Client: My target is a VOC family protein from an unclassified Streptomyces. Where does my 63-residue minibinder sit on it?

Target: MTILKTYARLWTDDLDRALPLLEQLTGEQPHLRLAFHTVGLAAIGDFLVIAGPAEERAKYSHASATVVVEDLDALQAALVSAEATITTPVTDGPTGRFLYARHADGAGVEYVEWNPELVRRLIRA

Starting binder: DRLLDQALALFNLVQEYKARGGDPARYRDFLRRYKAIFHARDEARKRRMVDRLRRELDEALAQ

Consultant: Across target strands and loops around Phe36 and Pro94, and a helix bearing Glu117, Arg120 and Arg121. All structures and binding changes here come from computation, not measurement. Mutated residues are the binder's; the partners they touch are the target's. Each mutant is built on and compared with the incumbent, the best design so far.

Client: Assess whether phenylalanine 11 to histidine, asparagine 12 to glycine, lysine 35 to tyrosine and phenylalanine 38 to valine damage binding.

Consultant: In the binder's first helix, Phe11 touches Phe36, Asp92, Gly93 and Pro94, and Asn12 hydrogen-bonds to Ala35's backbone. In the second, Lys35 salt-bridges Asp92 and Phe38 meets Asn115 and Glu117. Predicted binding suffers greatly, with no reliable pose, perhaps because both phenyl rings go.

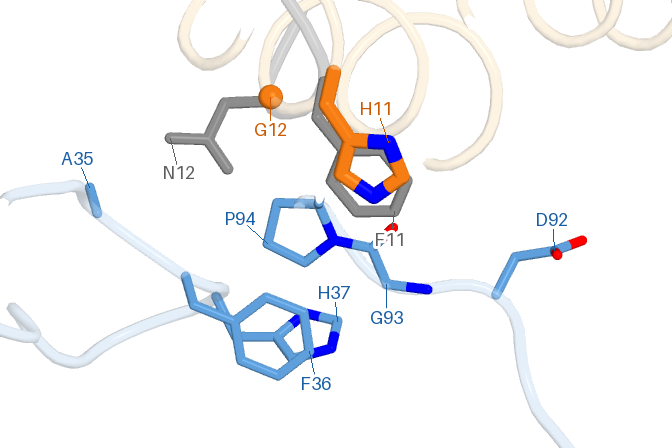
Phenylalanine 11 to histidine and asparagine 12 to glycine on the earlier pose, old side chains gray and new orange, with target Ala35, Phe36 and Pro94 in blue. Only one of the repeated predictions is pictured each time, with dashes for its possible hydrogen bonds; the text follows the consensus of the predictions, so the two can differ.

Client: Estimate whether aspartate 1 to glutamate, phenylalanine 11 to tyrosine, arginine 41 to phenylalanine and glutamate 43 to lysine improve, impair or maintain binding.

Consultant: Asp1 and Glu43 pair with Arg121; Arg41 lies against Arg120. They likely impair it severely. Tyr11 hydrogen-bonds to Asp92's backbone, but both salt bridges to Arg121 disappear, which may contribute.

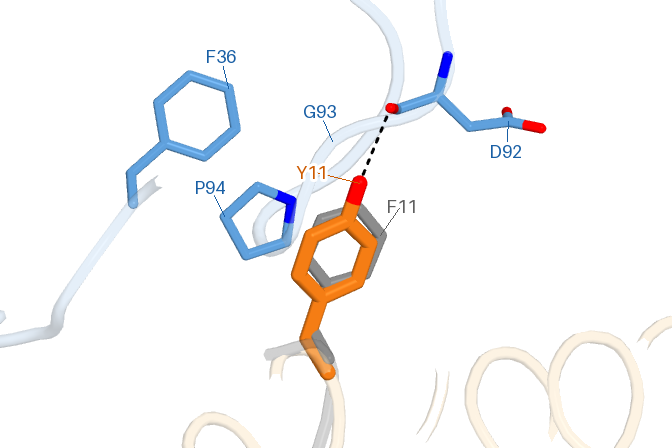
Phenylalanine 11 to tyrosine, beside target Phe36 and Asp92.

Client: Could you tell me whether phenylalanine 11 to tyrosine, asparagine 12 to aspartate, leucine 31 to arginine and tyrosine 34 to methionine improve affinity?

Consultant: Leu31 touches Asp92; Tyr34 rests on Pro94 and hydrogen-bonds to its backbone. No, predicted affinity plunges, and placement is uncertain. Methionine cannot supply that hydrogen bond, one possible cause.

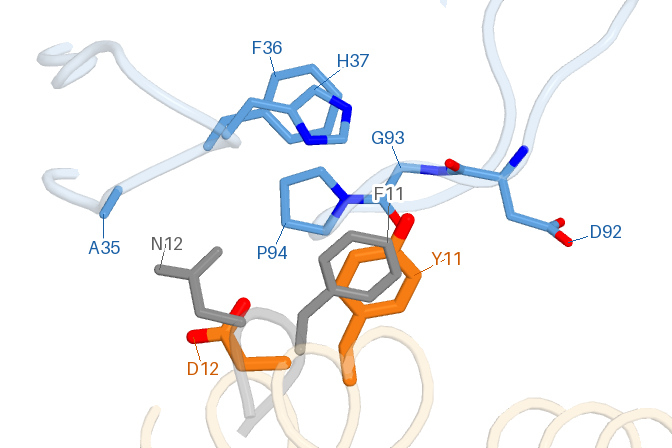
Phenylalanine 11 to tyrosine and asparagine 12 to aspartate, near target Ala35 and Phe36.

Client: Assume phenylalanine 11 to isoleucine, tyrosine 34 to histidine and phenylalanine 38 to tyrosine. Is binding predicted to drop?

Consultant: These rings cover the target from Phe36 across Pro94 to Glu117. Yes, it's predicted to drop steeply, without a dependable pose. Their exact shapes may matter.

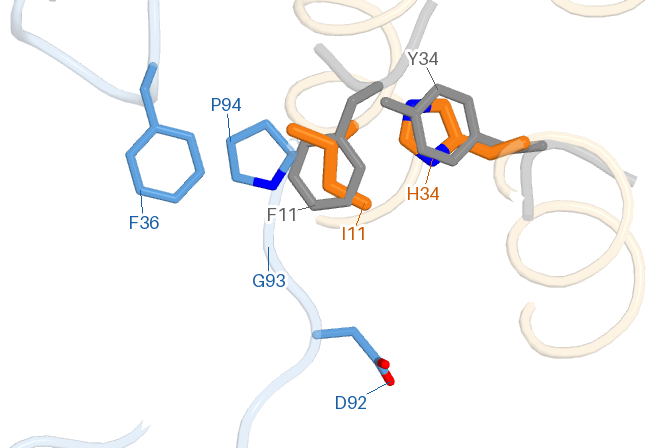
Phenylalanine 11 to isoleucine and tyrosine 34 to histidine, around target Pro94.

Client: Evaluate leucine 4 to arginine, lysine 35 to tyrosine and phenylalanine 38 to leucine: better, worse or equivalent?

Consultant: Leu4 contacts Leu118, Lys35 Asp92, and Phe38 Glu117. A much worse binder is predicted, with no clear docking. Losing both nonpolar packing and a salt bridge could explain it.

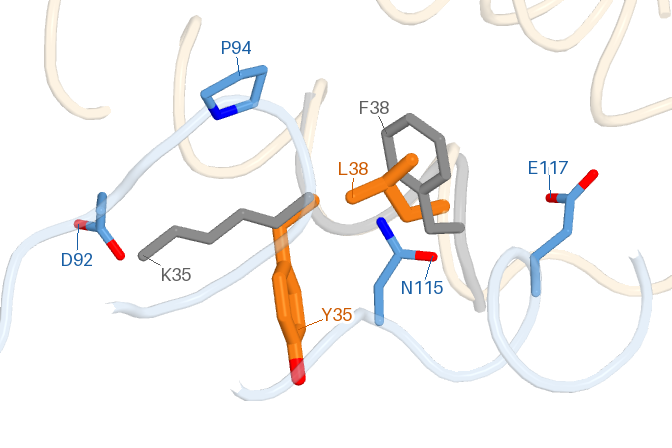
Lysine 35 to tyrosine and phenylalanine 38 to leucine on the earlier pose, near target Asp92 and Glu117.

Client: Do aspartate 1 to alanine, leucine 4 to asparagine and phenylalanine 11 to tyrosine damage binding?

Consultant: The originals meet Arg121, Leu118 and the Phe36 patch, respectively. Modelled binding suffers badly, and the pose is unresolved. Added polarity may suit those last two nonpolar contacts poorly.

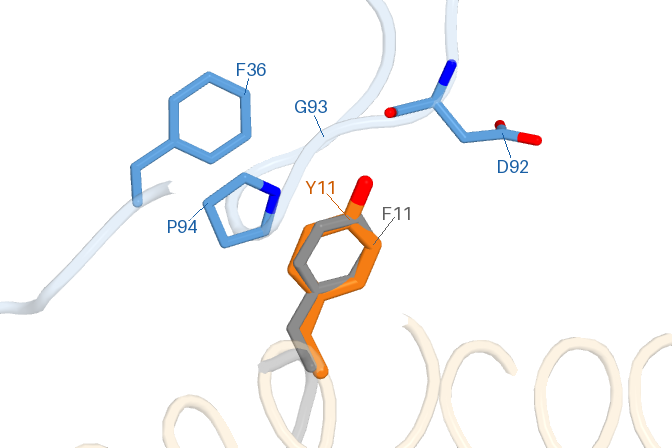
Phenylalanine 11 to tyrosine on the earlier pose, beside target Phe36 and Pro94.

Client: Estimate the effect of leucine 4 to valine, asparagine 12 to glutamine and lysine 35 to tyrosine.

Consultant: Their current partners are Leu118, Ala35 and Asp92. Predicted binding is impaired. Val4 touches Arg121, while Gln12 and Tyr35 hydrogen-bond to the backbones of His37 and Gly93. These may not repay the lost Asp92 salt bridge.

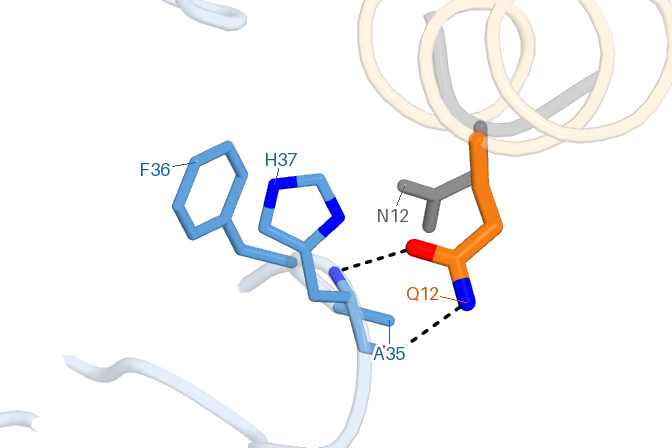
Asparagine 12 to glutamine, beside target Ala35 and His37.

Client: Do phenylalanine 11 to aspartate, leucine 31 to tyrosine and glutamate 43 to arginine improve affinity?

Consultant: Phe11 and Leu31 adjoin Asp92; Glu43 pairs with Arg121. No, computed affinity falls sharply, leaving no trustworthy pose. Asp11 could repel Asp92, and Arg43 could repel Arg121.

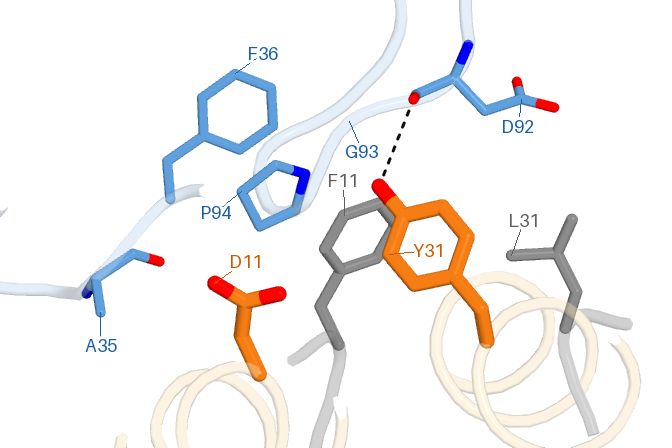
Phenylalanine 11 to aspartate and leucine 31 to tyrosine, near target Phe36 and Asp92.

Client: Assume aspartate 1 to tryptophan, phenylalanine 11 to threonine, leucine 31 to isoleucine and isoleucine 37 to tyrosine. Does binding drop?

Consultant: Asp1 pairs with Arg121, Phe11 and Leu31 share Asp92, and Ile37 grazes Glu117. Yes, a large drop is predicted, with placement unclear. Threonine is probably too small to replace the ring.

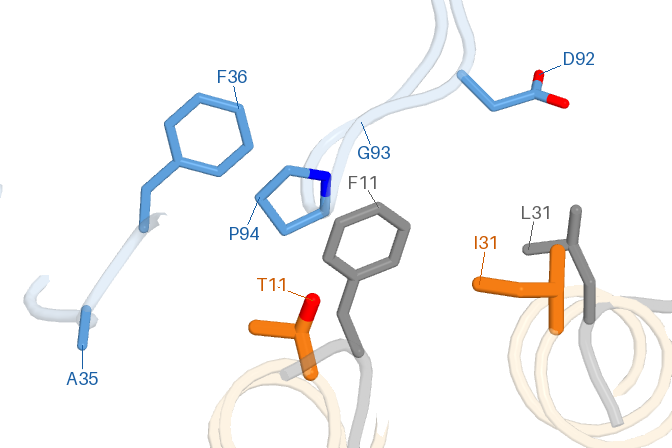
Phenylalanine 11 to threonine and leucine 31 to isoleucine, near target Phe36 and Asp92.

Client: Evaluate arginine 2 to lysine, leucine 8 to tyrosine and leucine 31 to methionine: better, worse or equivalent?

Consultant: Arg2 has no lasting partner, Leu8 only brushes Leu32 and Pro94, and Leu31 touches Asp92. A better binder is predicted, so all three mutations enter the incumbent. Tyr8 lies against Leu32, Leu34, Pro94 and Thr95, while Met31 keeps Asp92. Binder Leu4 trades Leu118 for Glu117, and Asp1 loses its salt bridge. The larger ring plausibly fills an underused, largely nonpolar patch, though its contribution isn't isolated.

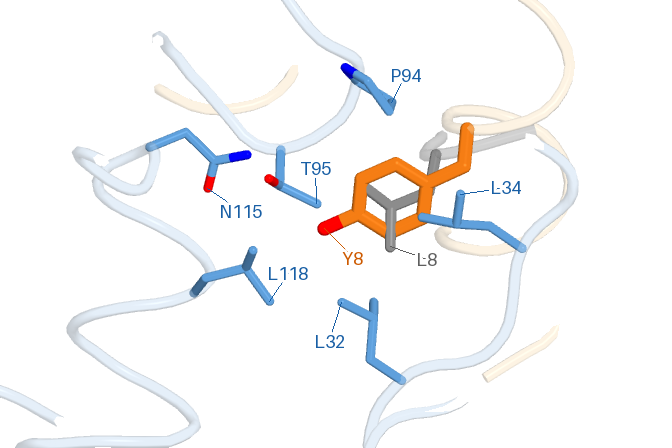
Leucine 8 to tyrosine, among target Leu32, Leu34, Pro94 and Thr95.

Client: Assess whether tyrosine 8 to isoleucine, methionine 31 to arginine and tyrosine 34 to leucine damage binding.

Consultant: Both tyrosines contact Pro94, and Met31 meets Asp92. Predicted binding suffers heavily, and no convincing pose emerges. Aromatic rings pack well against proline, so removing two is probably costly.

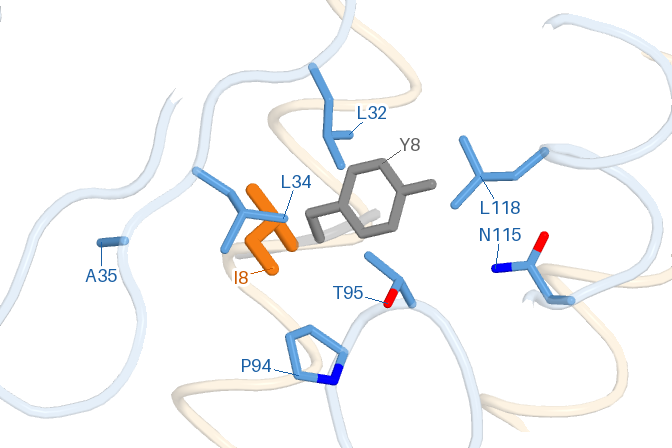
Tyrosine 8 to isoleucine on the earlier pose, near target Leu34 and Pro94.

Client: Estimate the effect of tyrosine 8 to methionine, phenylalanine 11 to threonine and histidine 39 to phenylalanine.

Consultant: Tyr8 and Phe11 share Pro94; His39 touches Pro116. Expected binding is greatly impaired, with docking uncertain. Again, lost aromatic cover may be responsible.

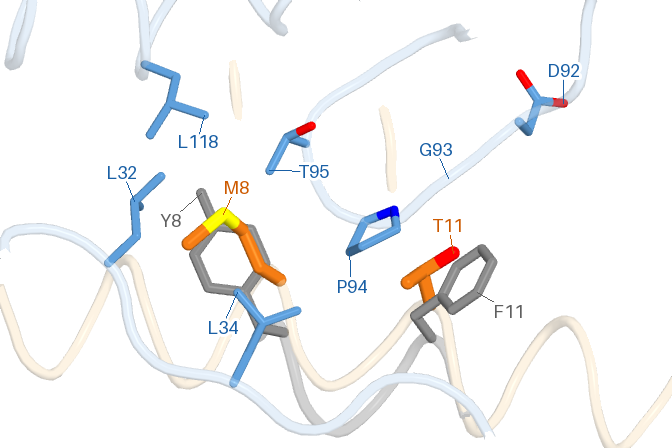
Tyrosine 8 to methionine and phenylalanine 11 to threonine, near target Leu34 and Pro94.

Client: Tell me whether tyrosine 8 to lysine, phenylalanine 11 to tyrosine and arginine 41 to glutamate improve affinity.

Consultant: The rings flank Pro94, and Arg41 neighbors Arg120. No, predicted affinity drops a long way, without a credible pose. Lysine may bring charge into a patch better suited to a ring.

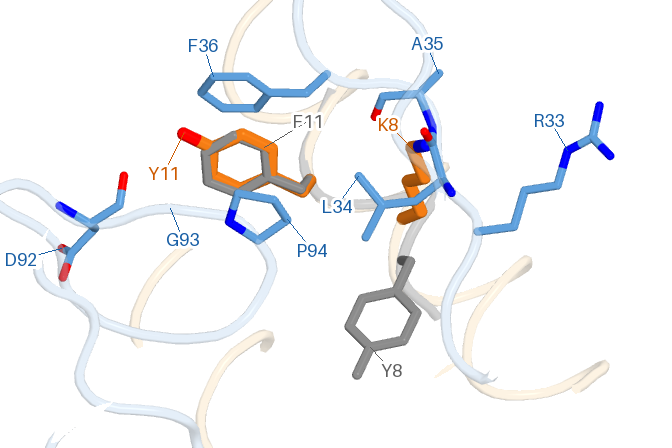
Phenylalanine 11 to tyrosine and tyrosine 8 to lysine on the earlier pose, near target Leu34 and Phe36.

Client: Assume leucine 4 to glutamate, aspartate 5 to threonine, phenylalanine 11 to isoleucine and methionine 31 to arginine. Does binding drop?

Consultant: Leu4 contacts Glu117 and Arg121, Asp5 skims Arg33, and Phe11 and Met31 meet Asp92. Yes, it's predicted to drop greatly, with no settled placement. Glu4 might repel Glu117, compounding the ring's loss.

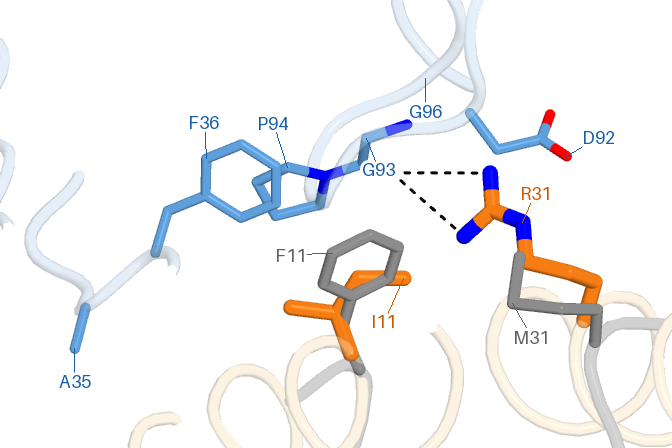
Phenylalanine 11 to isoleucine and methionine 31 to arginine, near target Phe36 and Asp92.

Client: Evaluate leucine 4 to methionine, lysine 35 to asparagine and phenylalanine 38 to histidine: better, worse or equivalent?

Consultant: Leu4 and Phe38 touch Glu117, the latter also through a backbone hydrogen bond; Lys35 pairs with Asp92. Far worse, as modelled. Met4 has no stable contact, Asn35 and His38 only graze the target, and Tyr8 loses Thr95. The interface appears to loosen broadly.

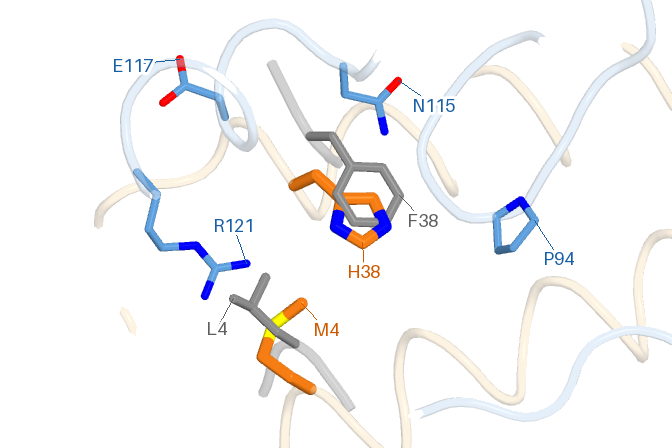
Phenylalanine 38 to histidine and leucine 4 to methionine, near target Asn115 and Glu117.

Client: Do leucine 4 to valine, phenylalanine 38 to aspartate and lysine 46 to histidine damage binding?

Consultant: All three contact Glu117, Lys46 by a salt bridge. Predicted binding suffers severely, and the pose is doubtful. Adding an acid while removing a positive charge probably disfavors that glutamate.

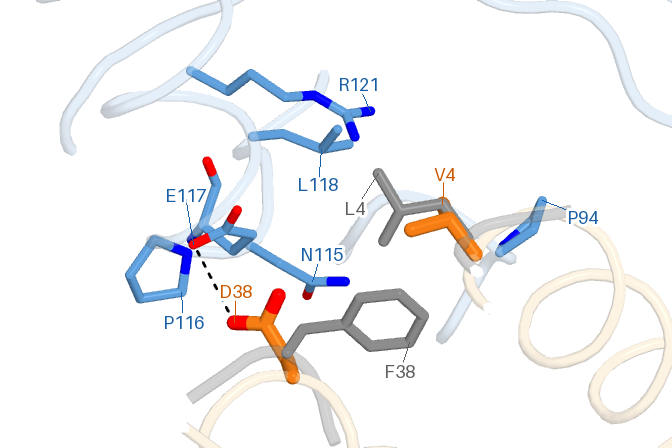
Phenylalanine 38 to aspartate and leucine 4 to valine, near target Glu117 and Arg121.

Client: Estimate the effect of tyrosine 8 to tryptophan, tyrosine 34 to histidine, phenylalanine 38 to leucine and alanine 40 to tyrosine.

Consultant: The tyrosines hold Pro94, Phe38 meets Asn115 and Glu117, and Ala40 brushes Arg120. Computed binding is strongly impaired, with no reliable arrangement. Differently shaped rings may fit poorly.

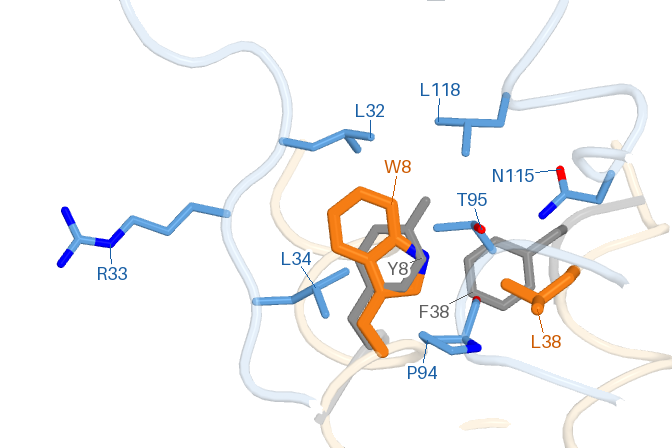
Tyrosine 8 to tryptophan and phenylalanine 38 to leucine, near target Pro94 and Asn115.

Client: Do leucine 13 to lysine, histidine 39 to tyrosine, alanine 40 to valine and arginine 41 to glutamate improve affinity?

Consultant: Leu13 lacks a regular partner, His39 touches Pro116, and Ala40 and Arg41 sit by Arg120. Yes, predicted affinity improves, and all four are kept. Glu41 salt-bridges Arg120, Tyr39 stays on Pro116, and Lys13 and Val40 make no persistent contact. Binder Tyr8 gains a hydrogen bond to Glu117; Asn12 loses its bond to Ala35 but touches Phe36. Turning repulsion into attraction plausibly helps, though Glu41 also appears in the losing mutant with Lys8 and Tyr11.

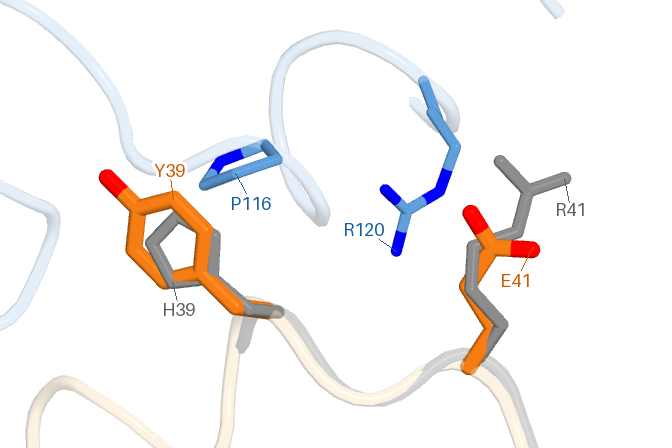
Arginine 41 to glutamate and histidine 39 to tyrosine, beside target Pro116 and Arg120.

Client: Which design is best overall?

Consultant: This incumbent, predicted to bind better than the start. It carries Lys2, Tyr8, Lys13, Met31, Tyr39, Val40 and Glu41.

Final binder: DKLLDQAYALFNKVQEYKARGGDPARYRDFMRRYKAIFYVEDEARKRRMVDRLRRELDEALAQ

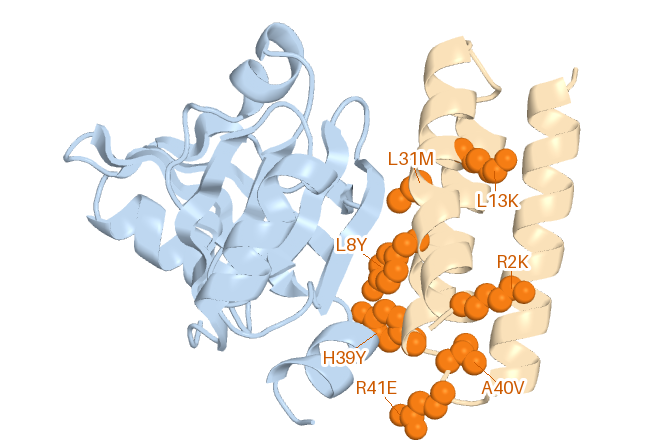
The final complex, target pale blue and binder pale orange, with side chains that differ from the start as orange spheres.

Client: What does this target want from a binder?

Consultant: The predictions favor aromatic rings around target Pro94: binder Tyr8 reaching Leu34 and Thr95 and hydrogen-bonding to Asn115 and Glu117, Phe11 against Phe36, and Tyr34 bonding to the proline's backbone. Binder Leu4, Phe38 and Tyr39 extend the packing onto the target's helix. At the edges they favor complementary charges, binder Lys35 for Asp92 and Glu41 for Arg120.

They disfavor shrinking or charging those central rings, or putting arginine at binder position 31. Every mutant replacing Leu4, Phe11, Tyr34, Lys35 or Phe38 fares worse, even with tyrosine for phenylalanine. Because the mutations always come in groups, each single-position preference remains an inference.